# Designing an antibody Fv against an IS110 family transposase

A protein surface that mixes charged and nonpolar side chains poses a chemical problem: a binder must cover the nonpolar groups while replacing the water it strips from the charged ones. The site considered here, on an IS110 family transposase from Lachnospiraceae (possibly a single domain of it), was such a surface. All structures and outcomes below were computed, and none was tested by experiment.

Target sequence: MIIVGIDVAKDKHDCFITNTDGEVLFKSFSFTNKLDGFDELYQKIESVMEDSSKVKVGLEATGHYSYNLLGYLLDKGLPTYVINPLHTNLYRKSL

Starting heavy and light variable domains: VH: QVQLVQSGAEVKKPGASVKVSCKASGYTFEEYLLHWVRQAPGQGLEWMGETILLTDYTTYNEKFKGKATMTRDTSTSTAYMELSSLRSEDTAVYYCTIADLDTFVLDYWGQGTLVTVSS VL: DIVMTQTPLSLSVTPGQPASISCRSSQSLVLSGGTSTLEWYLQKPGQSPKLLIYKASNRFSGVPDRFSGSGSGTDFTLKISRVEAEDVGVYYCFQRFKRLRTFGQGTKLEIK

Folding the sequences together gives this model.
Amino acid sequence: MIIVGIDVAKDKHDCFITNTDGEVLFKSFSFTNKLDGFDELYQKIESVMEDSSKVKVGLEATGHYSYNLLGYLLDKGLPTYVINPLHTNLYRKSL
Amino acid sequence: QVQLVQSGAEVKKPGASVKVSCKASGYTFEEYLLHWVRQAPGQGLEWMGETILLTDYTTYNEKFKGKATMTRDTSTSTAYMELSSLRSEDTAVYYCTIADLDTFVLDYWGQGTLVTVSS
Amino acid sequence: DIVMTQTPLSLSVTPGQPASISCRSSQSLVLSGGTSTLEWYLQKPGQSPKLLIYKASNRFSGVPDRFSGSGSGTDFTLKISRVEAEDVGVYYCFQRFKRLRTFGQGTKLEIK
């Protein structure tokens, strides 16, 4: 099981990737809040995952800046959890 | 700096097996994907498979399923590829290579291991 | 599997002249965010392959600026603006769009 934790911001996001034993698979890194940054995130996740069912993504969002990232992650079929109540209703139909 | 050093050339008879090693140095072995690539004499490069070094999960090119077995030993930072039931068409140079996780490309290559199968 | 088709398979170039190598994939190599997952490698005689170009157009560290990559979707091109003797070898395109990676057939570059 691969755990992806993302701290959402306006222009860039900070990320860490661990396994369920707490071992760090990547040092903390940043990626831009743009589609090419989302591709960079995805490529790192893909490089260490067996399949998408073995990945959990957690977004700590404080506003609407996570909306594009969340849509990207859902389109990739990655199980994603959002700590922002505004976004919870957007996901009920897709989950 | 990551370096990949492969085991030496092997000469085998048909029906035998061979195990090629690929030792990594330069730091964290488990943070990479390791690939095997073969090149038969006078031929192009052919991707054989990759191993997720963290989990030991391997994806094989269908052509090599049942022929190749790819493993790794994290305590020695060494990957292995075993070829079984060798035939003359298995004569090739076998490369190990790893992906750079900053660029996602194969930028570190072993020197290659020649496996010759002759009766 | 994604099939990678290179043209030409062989070319002979006078030193100082340009060279162009085409690679066509059987499906798009572009991730949904716009990243091309296409690389070019050079294997010089007697050597292991070396990376030249990644993400279709980015030169890898230490690669001379006479090498350039272009293209998107299914059609990609490697260009050498002025071929030098040290450029002799076999050039491969490579896709990492799918986990099951594939190389093109290779293009042999010779001087003359």

Residues are numbered sequentially along each chain, without an antibody numbering scheme. Binder residues are marked heavy or light.

In the starting model, the light chain lay along a target helix bearing Asp39, Gln43 and Glu46. The heavy chain met Lys44, Ser47 and Val48 on that helix and Leu25 and Phe26 in a nearby loop. Each mutant was made from, and compared with, the best design so far, called the template.

1. Relative to the template, heavy Glu31Asp with light Gly33Ser did not appreciably alter the predicted association. In CDR-H1, Glu31 had lacked a steady contact, whereas Asp31 formed a salt bridge to target Lys27. In CDR-L1, Ser33 kept glycine's backbone hydrogen bond to target Asp39, added side-chain bonds to Asp36 and Asp39, and rested against Leu35. The pose shifted, however, and the heavy chain traded contacts at target Leu25, Ser47 and Val48 for others in the loop. Gains and losses may have cancelled, and the template was kept.

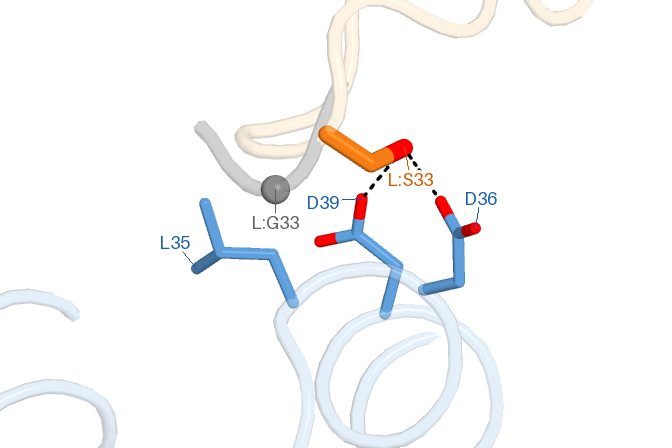
Light Gly33Ser beside target Leu35, Asp36 and Asp39, with the old side chain gray, the new one orange and target residues blue. Dashes in these pictures mark polar contacts in a single prediction; only those that persist from model to model count as bonds in the text.

2. Once heavy Phe104Val and light Gly33Leu were made, the predicted interaction was severely undermined. The mutant could not be placed on the target with confidence. Phe104, in CDR-H3, had lain against target Gln43 and Lys44. Valine may have been too short to reach them, or leucine too bulky beside Asp39, but the two effects could not be separated.

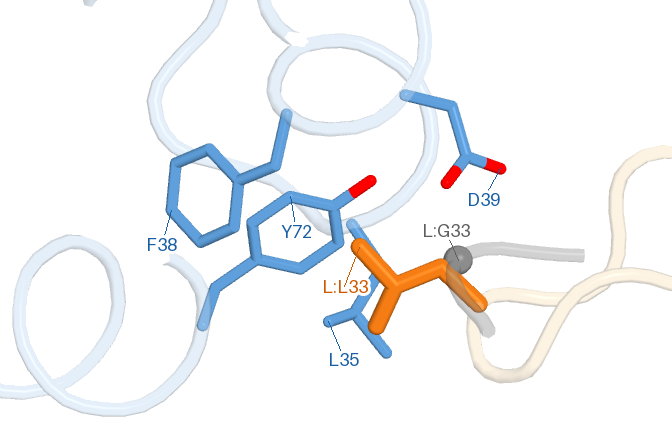
Light Gly33Leu, laid onto the template's pose, near target Leu35, Phe38, Asp39 and Tyr72.

3. Light Arg99Glu seemed to hurt predicted binding. This CDR-L3 arginine had formed a salt bridge with target Glu46 and hydrogen bonds to the backbone of Glu46 and Met49. The mutant had no reliable pose, but glutamate cannot donate those bonds and would probably be repelled by Glu46.

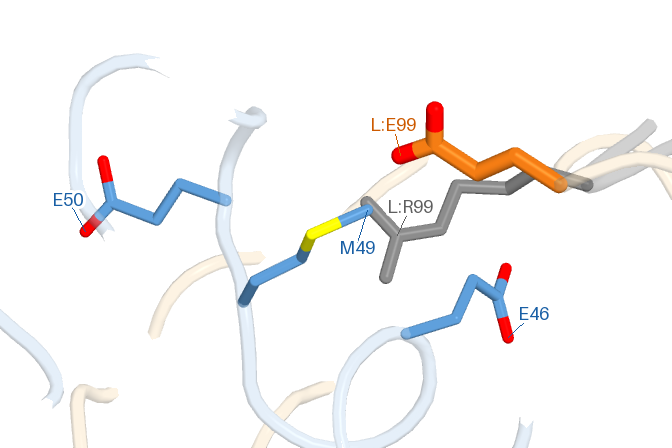
Light Arg99Glu near target Glu46, Met49 and Glu50.

4. The mutant carrying light Arg99Thr and Arg101Ser was predicted to be a much worse binder. Its position on the target was uncertain. Threonine lacked the reach and charge that Arg99 had offered target Glu46. Light Arg101 had made no steady contact, although an indirect role, perhaps in shaping CDR-L3, could not be excluded.

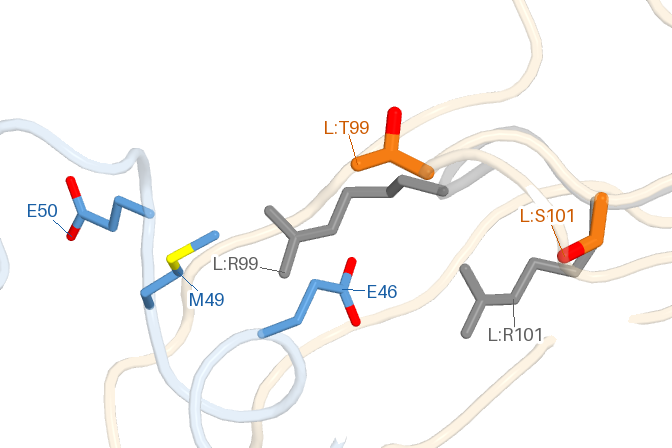
Light Arg99Thr and Arg101Ser, laid onto the template's pose, near target Glu46, Met49 and Glu50.

5. Predicted binding after heavy Glu31Tyr was far weaker. No dependable pose emerged, and since Glu31 had held no steady contact, the contacts did not explain the loss. The tolerance of aspartate in mutant 1 suggested that an acid suited this position better than a large ring.

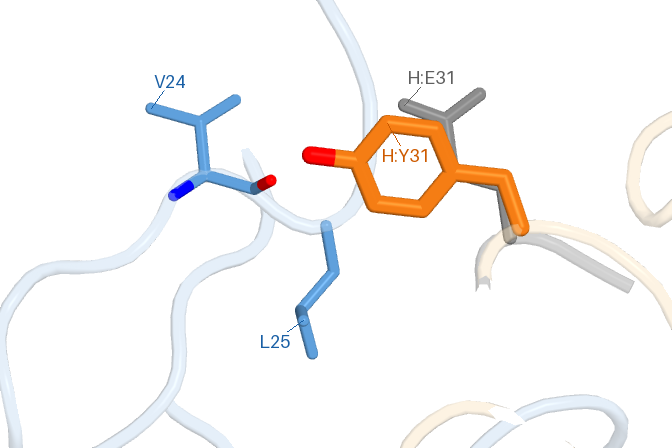
Heavy Glu31Tyr, laid onto the template's pose, near target Val24 and Leu25.

6. Compared with the template, light Arg96Asn weakened the computed association. Arg96, in CDR-L3, had hydrogen-bonded to target Gln43. Asparagine can also donate such a bond but may have been too short here; the modelled pose was too doubtful to tell.

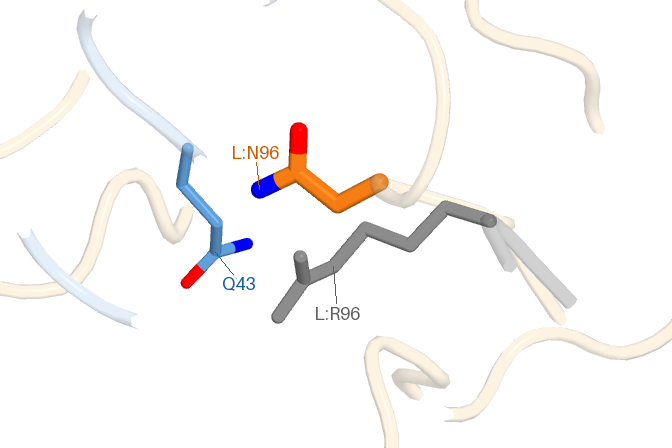
Light Arg96Asn near target Gln43.

7. With light Thr35Lys in place, the predicted interaction was badly undermined. Thr35, in CDR-L1, had sat against target Asp39 and hydrogen-bonded to it through both backbone and hydroxyl. Despite its complementary charge, lysine gave no trustworthy pose. The close fit of a short hydroxyl-bearing side chain apparently mattered more than charge.

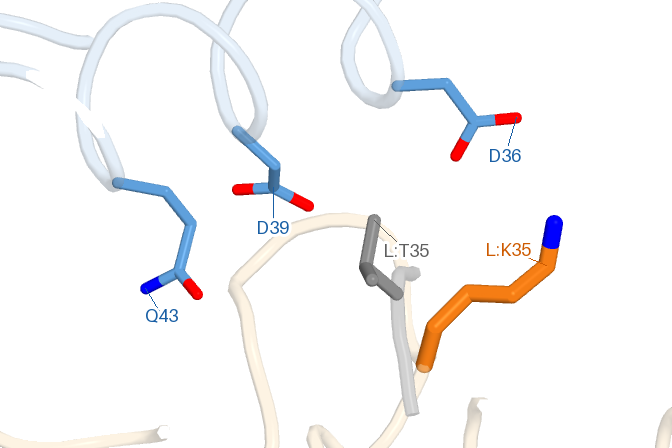
Light Thr35Lys near target Asp36, Asp39 and Gln43.

8. Light Leu31Tyr with light Arg99Lys seemed to do little to predicted binding. Tyr31, in CDR-L1, kept leucine's packing on target Asp39 and Gln43, extended it to Tyr42, and hydrogen-bonded to Glu46. Lys99 retained the bond to the Met49 backbone but lost arginine's interactions with Glu46. Elsewhere, light Lys55 gained a salt bridge to target Glu40, and heavy Leu33 left Ser47. The exchanges appeared to balance, and the template remained the starting design.

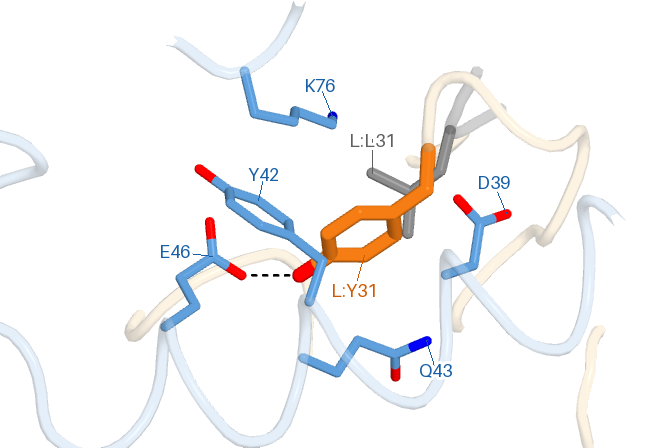
Light Leu31Tyr among target Asp39, Tyr42, Gln43, Glu46 and Lys76.

9. Heavy Leu33Ile with heavy Phe104Gly gave what was computed to be a worse binder. Its pose was unresolved. Glycine removed the ring that had covered target Gln43 and Lys44, while isoleucine moved a branch point in the CDR-H1 side chain that had touched Ser47. The missing ring was the larger change, though neither mutation was tested alone.

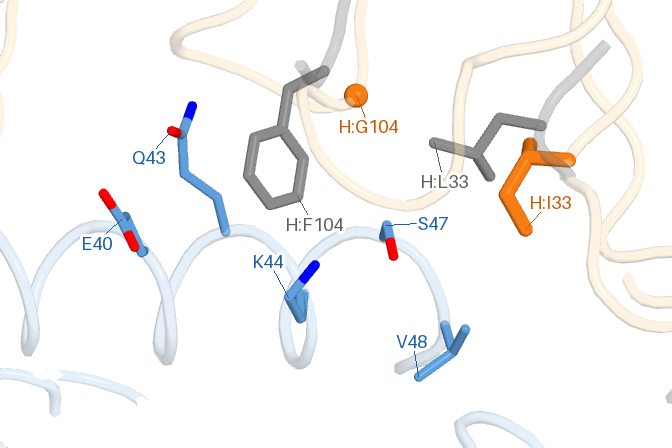
Heavy Phe104Gly and Leu33Ile near target Glu40, Gln43, Lys44, Ser47 and Val48.

10. Binding after heavy Glu31Trp and light Gly34Tyr was predicted to be much weaker. No convincing pose was found. Gly34 had hydrogen-bonded to target Asp39 through its backbone, and a ring could have distorted that part of CDR-L1. Yet tryptophan at heavy 31 resembled the unfavorable tyrosine of mutant 5, so either mutation might have sufficed.

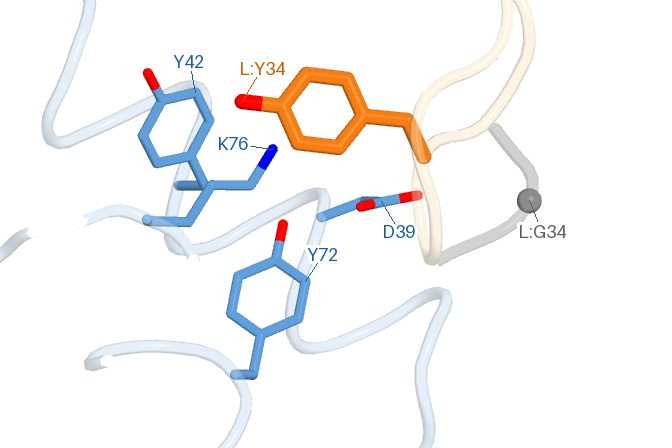
Light Gly34Tyr, laid onto the template's pose, near target Asp39, Tyr42, Tyr72 and Lys76.

11. Relative to the template, light Thr35Ile greatly weakened the modelled association. The mutant lacked a well-defined pose. Isoleucine kept threonine's branching but had no hydroxyl for target Asp39. Taken with mutant 7, this suggested that the position needed a small hydrogen-bond donor.

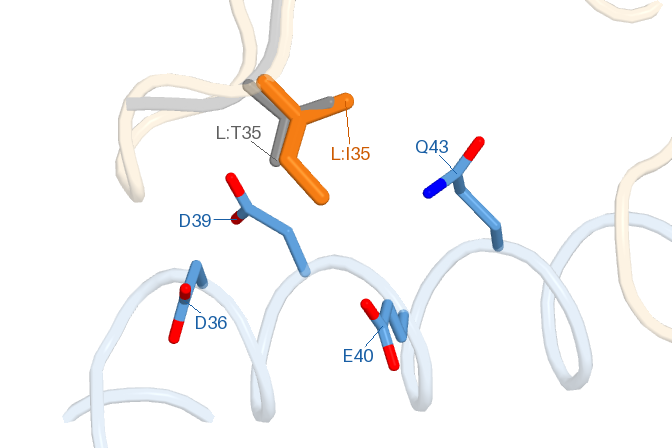
Light Thr35Ile near target Asp36, Asp39, Glu40 and Gln43.

12. Once heavy Leu101Gln was made, the predicted interaction was greatly strengthened. This CDR-H3 leucine had packed against target Phe26, with its backbone hydrogen-bonded to Lys44. Glutamine kept both interactions, also packed on Lys27 and Lys44, and hydrogen-bonded to the Lys27 backbone. Its amide probably satisfied a polar group that leucine could not. The pose shifted as well: heavy Ile52 and Leu54 settled onto target Phe26 and heavy Glu31 onto Lys27, while earlier contacts with Ser47, Val48 and Glu50 were given up. This mutant became the template.

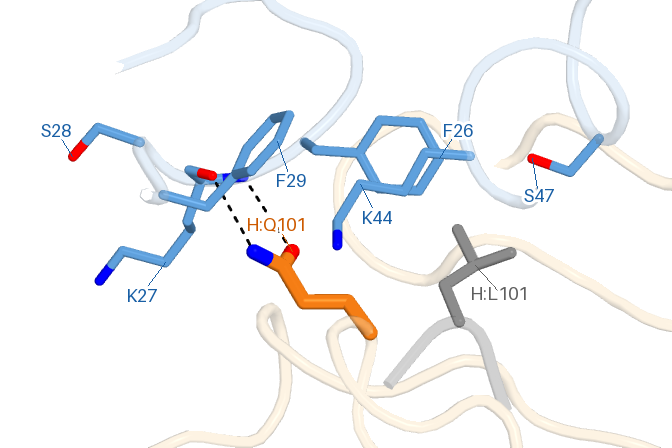
Heavy Leu101Gln among target Phe26, Lys27, Ser28, Phe29, Lys44 and Ser47.

13. Heavy Leu33Tyr with light Gly33Ser seemed to hurt predicted binding severely. In the new template, heavy Leu33 only grazed target Phe26, and light Gly33 still bonded to Asp39. The mutant yielded no credible pose. Serine had been tolerated in mutant 1, which cast suspicion on the tyrosine without settling the matter.

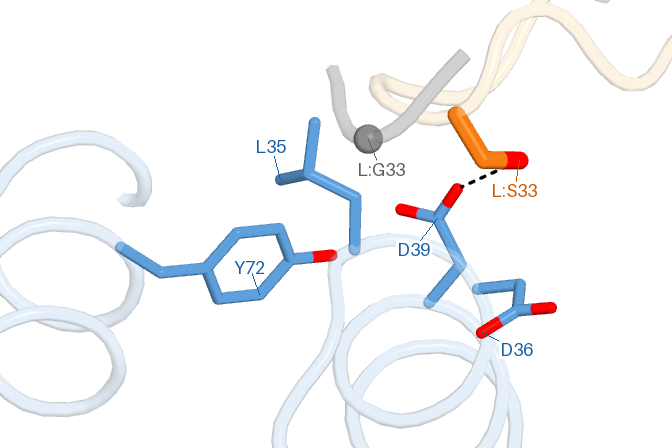
Light Gly33Ser near target Leu35, Asp36, Asp39 and Tyr72.

14. Light Gly33Ser with light Arg99Lys was, by prediction, about neutral. Ser33 packed on target Leu35 and Asp36 and added a hydrogen bond to Asp39. Light Ser32 also gained a backbone bond to Asp39, but light Gly34 and Thr35 lost their bonds to it. Lys99 kept most of arginine's contacts, though not its side-chain bonds to the Glu46 and Ser47 backbone. The hold on Asp39 seemed merely rearranged, and neither mutation was carried forward.

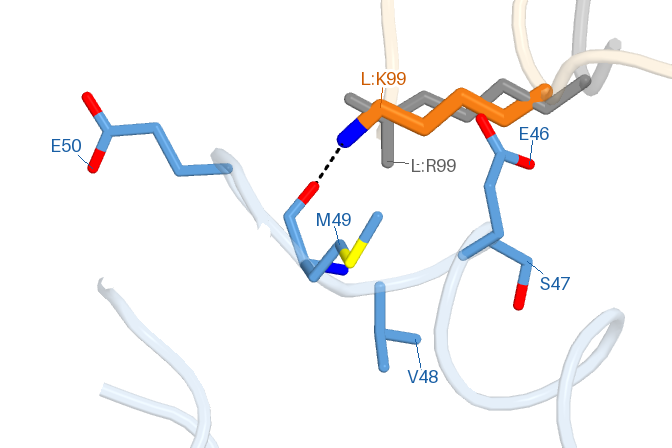
Light Arg99Lys near target Glu46, Ser47, Val48, Met49 and Glu50.

15. Computed binding after heavy Leu33Tyr alone was far weaker. The pose was again indeterminate, and this mutation was enough to account for mutant 13. Leucine's faint contact with target Phe26 had evidently not implied spare room: the larger ring may have crowded the target or the neighboring heavy-chain loops.

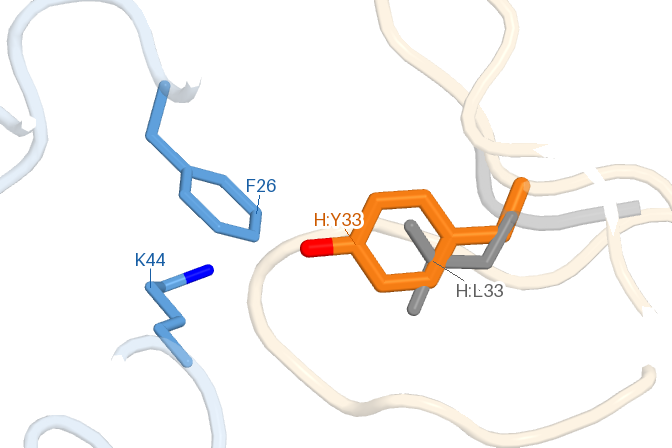
Heavy Leu33Tyr near target Phe26 and Lys44.

16. Against the template, light Phe97Val weakened the predicted association. Phe97 had made no steady target contact, and valine only brushed Glu46. Nearby, light Arg96 lost its backbone bond to target Gln43, and light Arg99 its bond to the Ser47 backbone. The salt bridge from light Lys55 to Glu40 also disappeared, although heavy Tyr57 gained a bond to the Val48 backbone. The phenylalanine may have supported CDR-L3 and so positioned its neighbors.

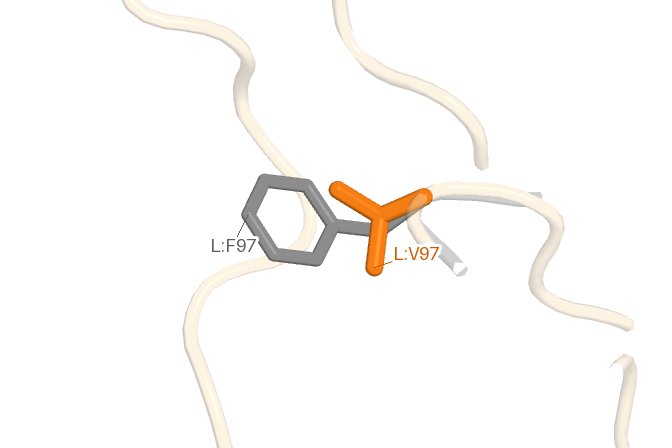
Light Phe97Val, with no target residue close enough to be drawn.

17. Once heavy Tyr57Leu and light Ser32Tyr were made, the predicted interaction was preserved much as in the template. Leu57, in CDR-H2, packed on target Val48 as tyrosine had. In CDR-L1, Tyr32 exchanged serine's hydrogen bond to target Lys76 for one to Asp75 and lay against Tyr72, Asp75 and Lys76. The broader contact brought no clear net benefit, and the template was retained.

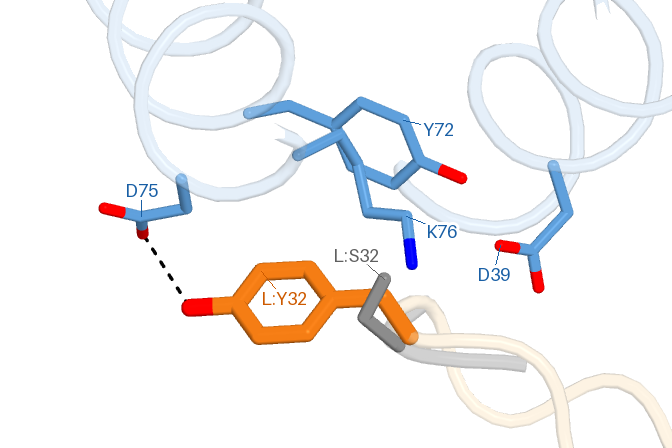
Light Ser32Tyr near target Asp39, Tyr72, Asp75 and Lys76.

18. Heavy Thr55Ser with light Arg99Lys seemed to help predicted binding. Ser55, in CDR-H2, touched target Glu23 and Leu25 just as threonine had. Lys99 still packed on Glu46 and Ser47 and bonded to the Met49 backbone, but gave up arginine's side-chain bonds to the Glu46 and Ser47 backbone. Heavy Tyr57 gained a bond to the Val48 backbone, while light Lys55 lost its salt bridge to Glu40. These exchanges did not clearly explain the improvement, and neither mutation could be credited alone. Both were carried forward.

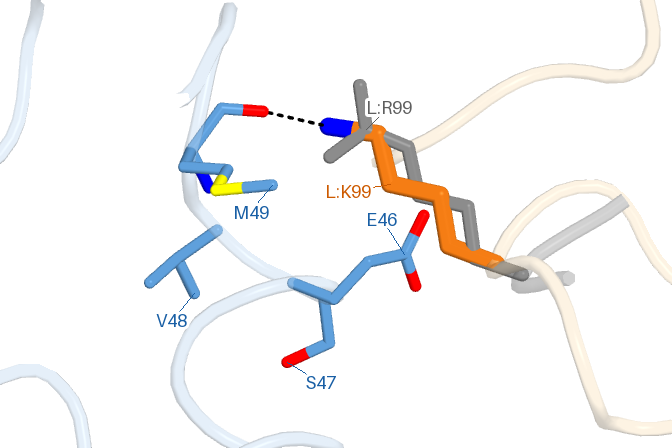
Light Arg99Lys beside target Glu46, Ser47, Val48 and Met49.

Mutant 18 was the best design overall. It differed from the start by heavy Thr55Ser, heavy Leu101Gln and light Arg99Lys, had a confidently modelled interface, and was predicted to bind far better.

Final sequences: VH: QVQLVQSGAEVKKPGASVKVSCKASGYTFEEYLLHWVRQAPGQGLEWMGETILLSDYTTYNEKFKGKATMTRDTSTSTAYMELSSLRSEDTAVYYCTIADQDTFVLDYWGQGTLVTVSS VL: DIVMTQTPLSLSVTPGQPASISCRSSQSLVLSGGTSTLEWYLQKPGQSPKLLIYKASNRFSGVPDRFSGSGSGTDFTLKISRVEAEDVGVYYCFQRFKKLRTFGQGTKLEIK

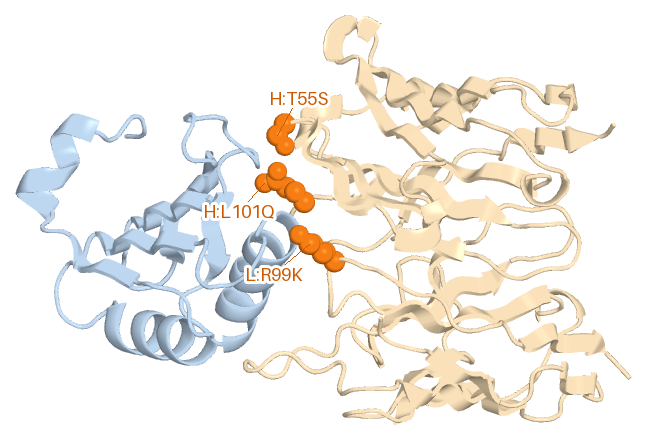
The whole final complex, with the target pale blue, the binder pale orange and side chains that differ from the start shown as orange spheres.

The predictions favored a binder that bridged the target's loop and helix. At the loop, the clearest gain came from glutamine at heavy 101, which could both pack on Phe26 and bond to the Lys27 backbone. Heavy Leu33, Ile52 and Leu54 supplied aliphatic cover for Phe26, and an acid at heavy 31 paired with Lys27. On the helix, heavy Asp102 met the charge of Lys44, and the ring of heavy Phe104 lay across Phe26, Gln43 and Lys44.

On the light chain, the models favored backbone donors from Gly33 to Thr35 around target Asp39, together with the threonine hydroxyl. They also favored Arg96 at Gln43, a long basic side chain at position 99 near Glu46 and Met49, and a supporting Phe97. They argued against large rings at heavy 31 and 33, lysine or isoleucine at light 35, and an acid at light 99. Less certainly, because these mutations came in pairs, they disfavored shrinking heavy 104 or placing bulky residues at light 33 and 34.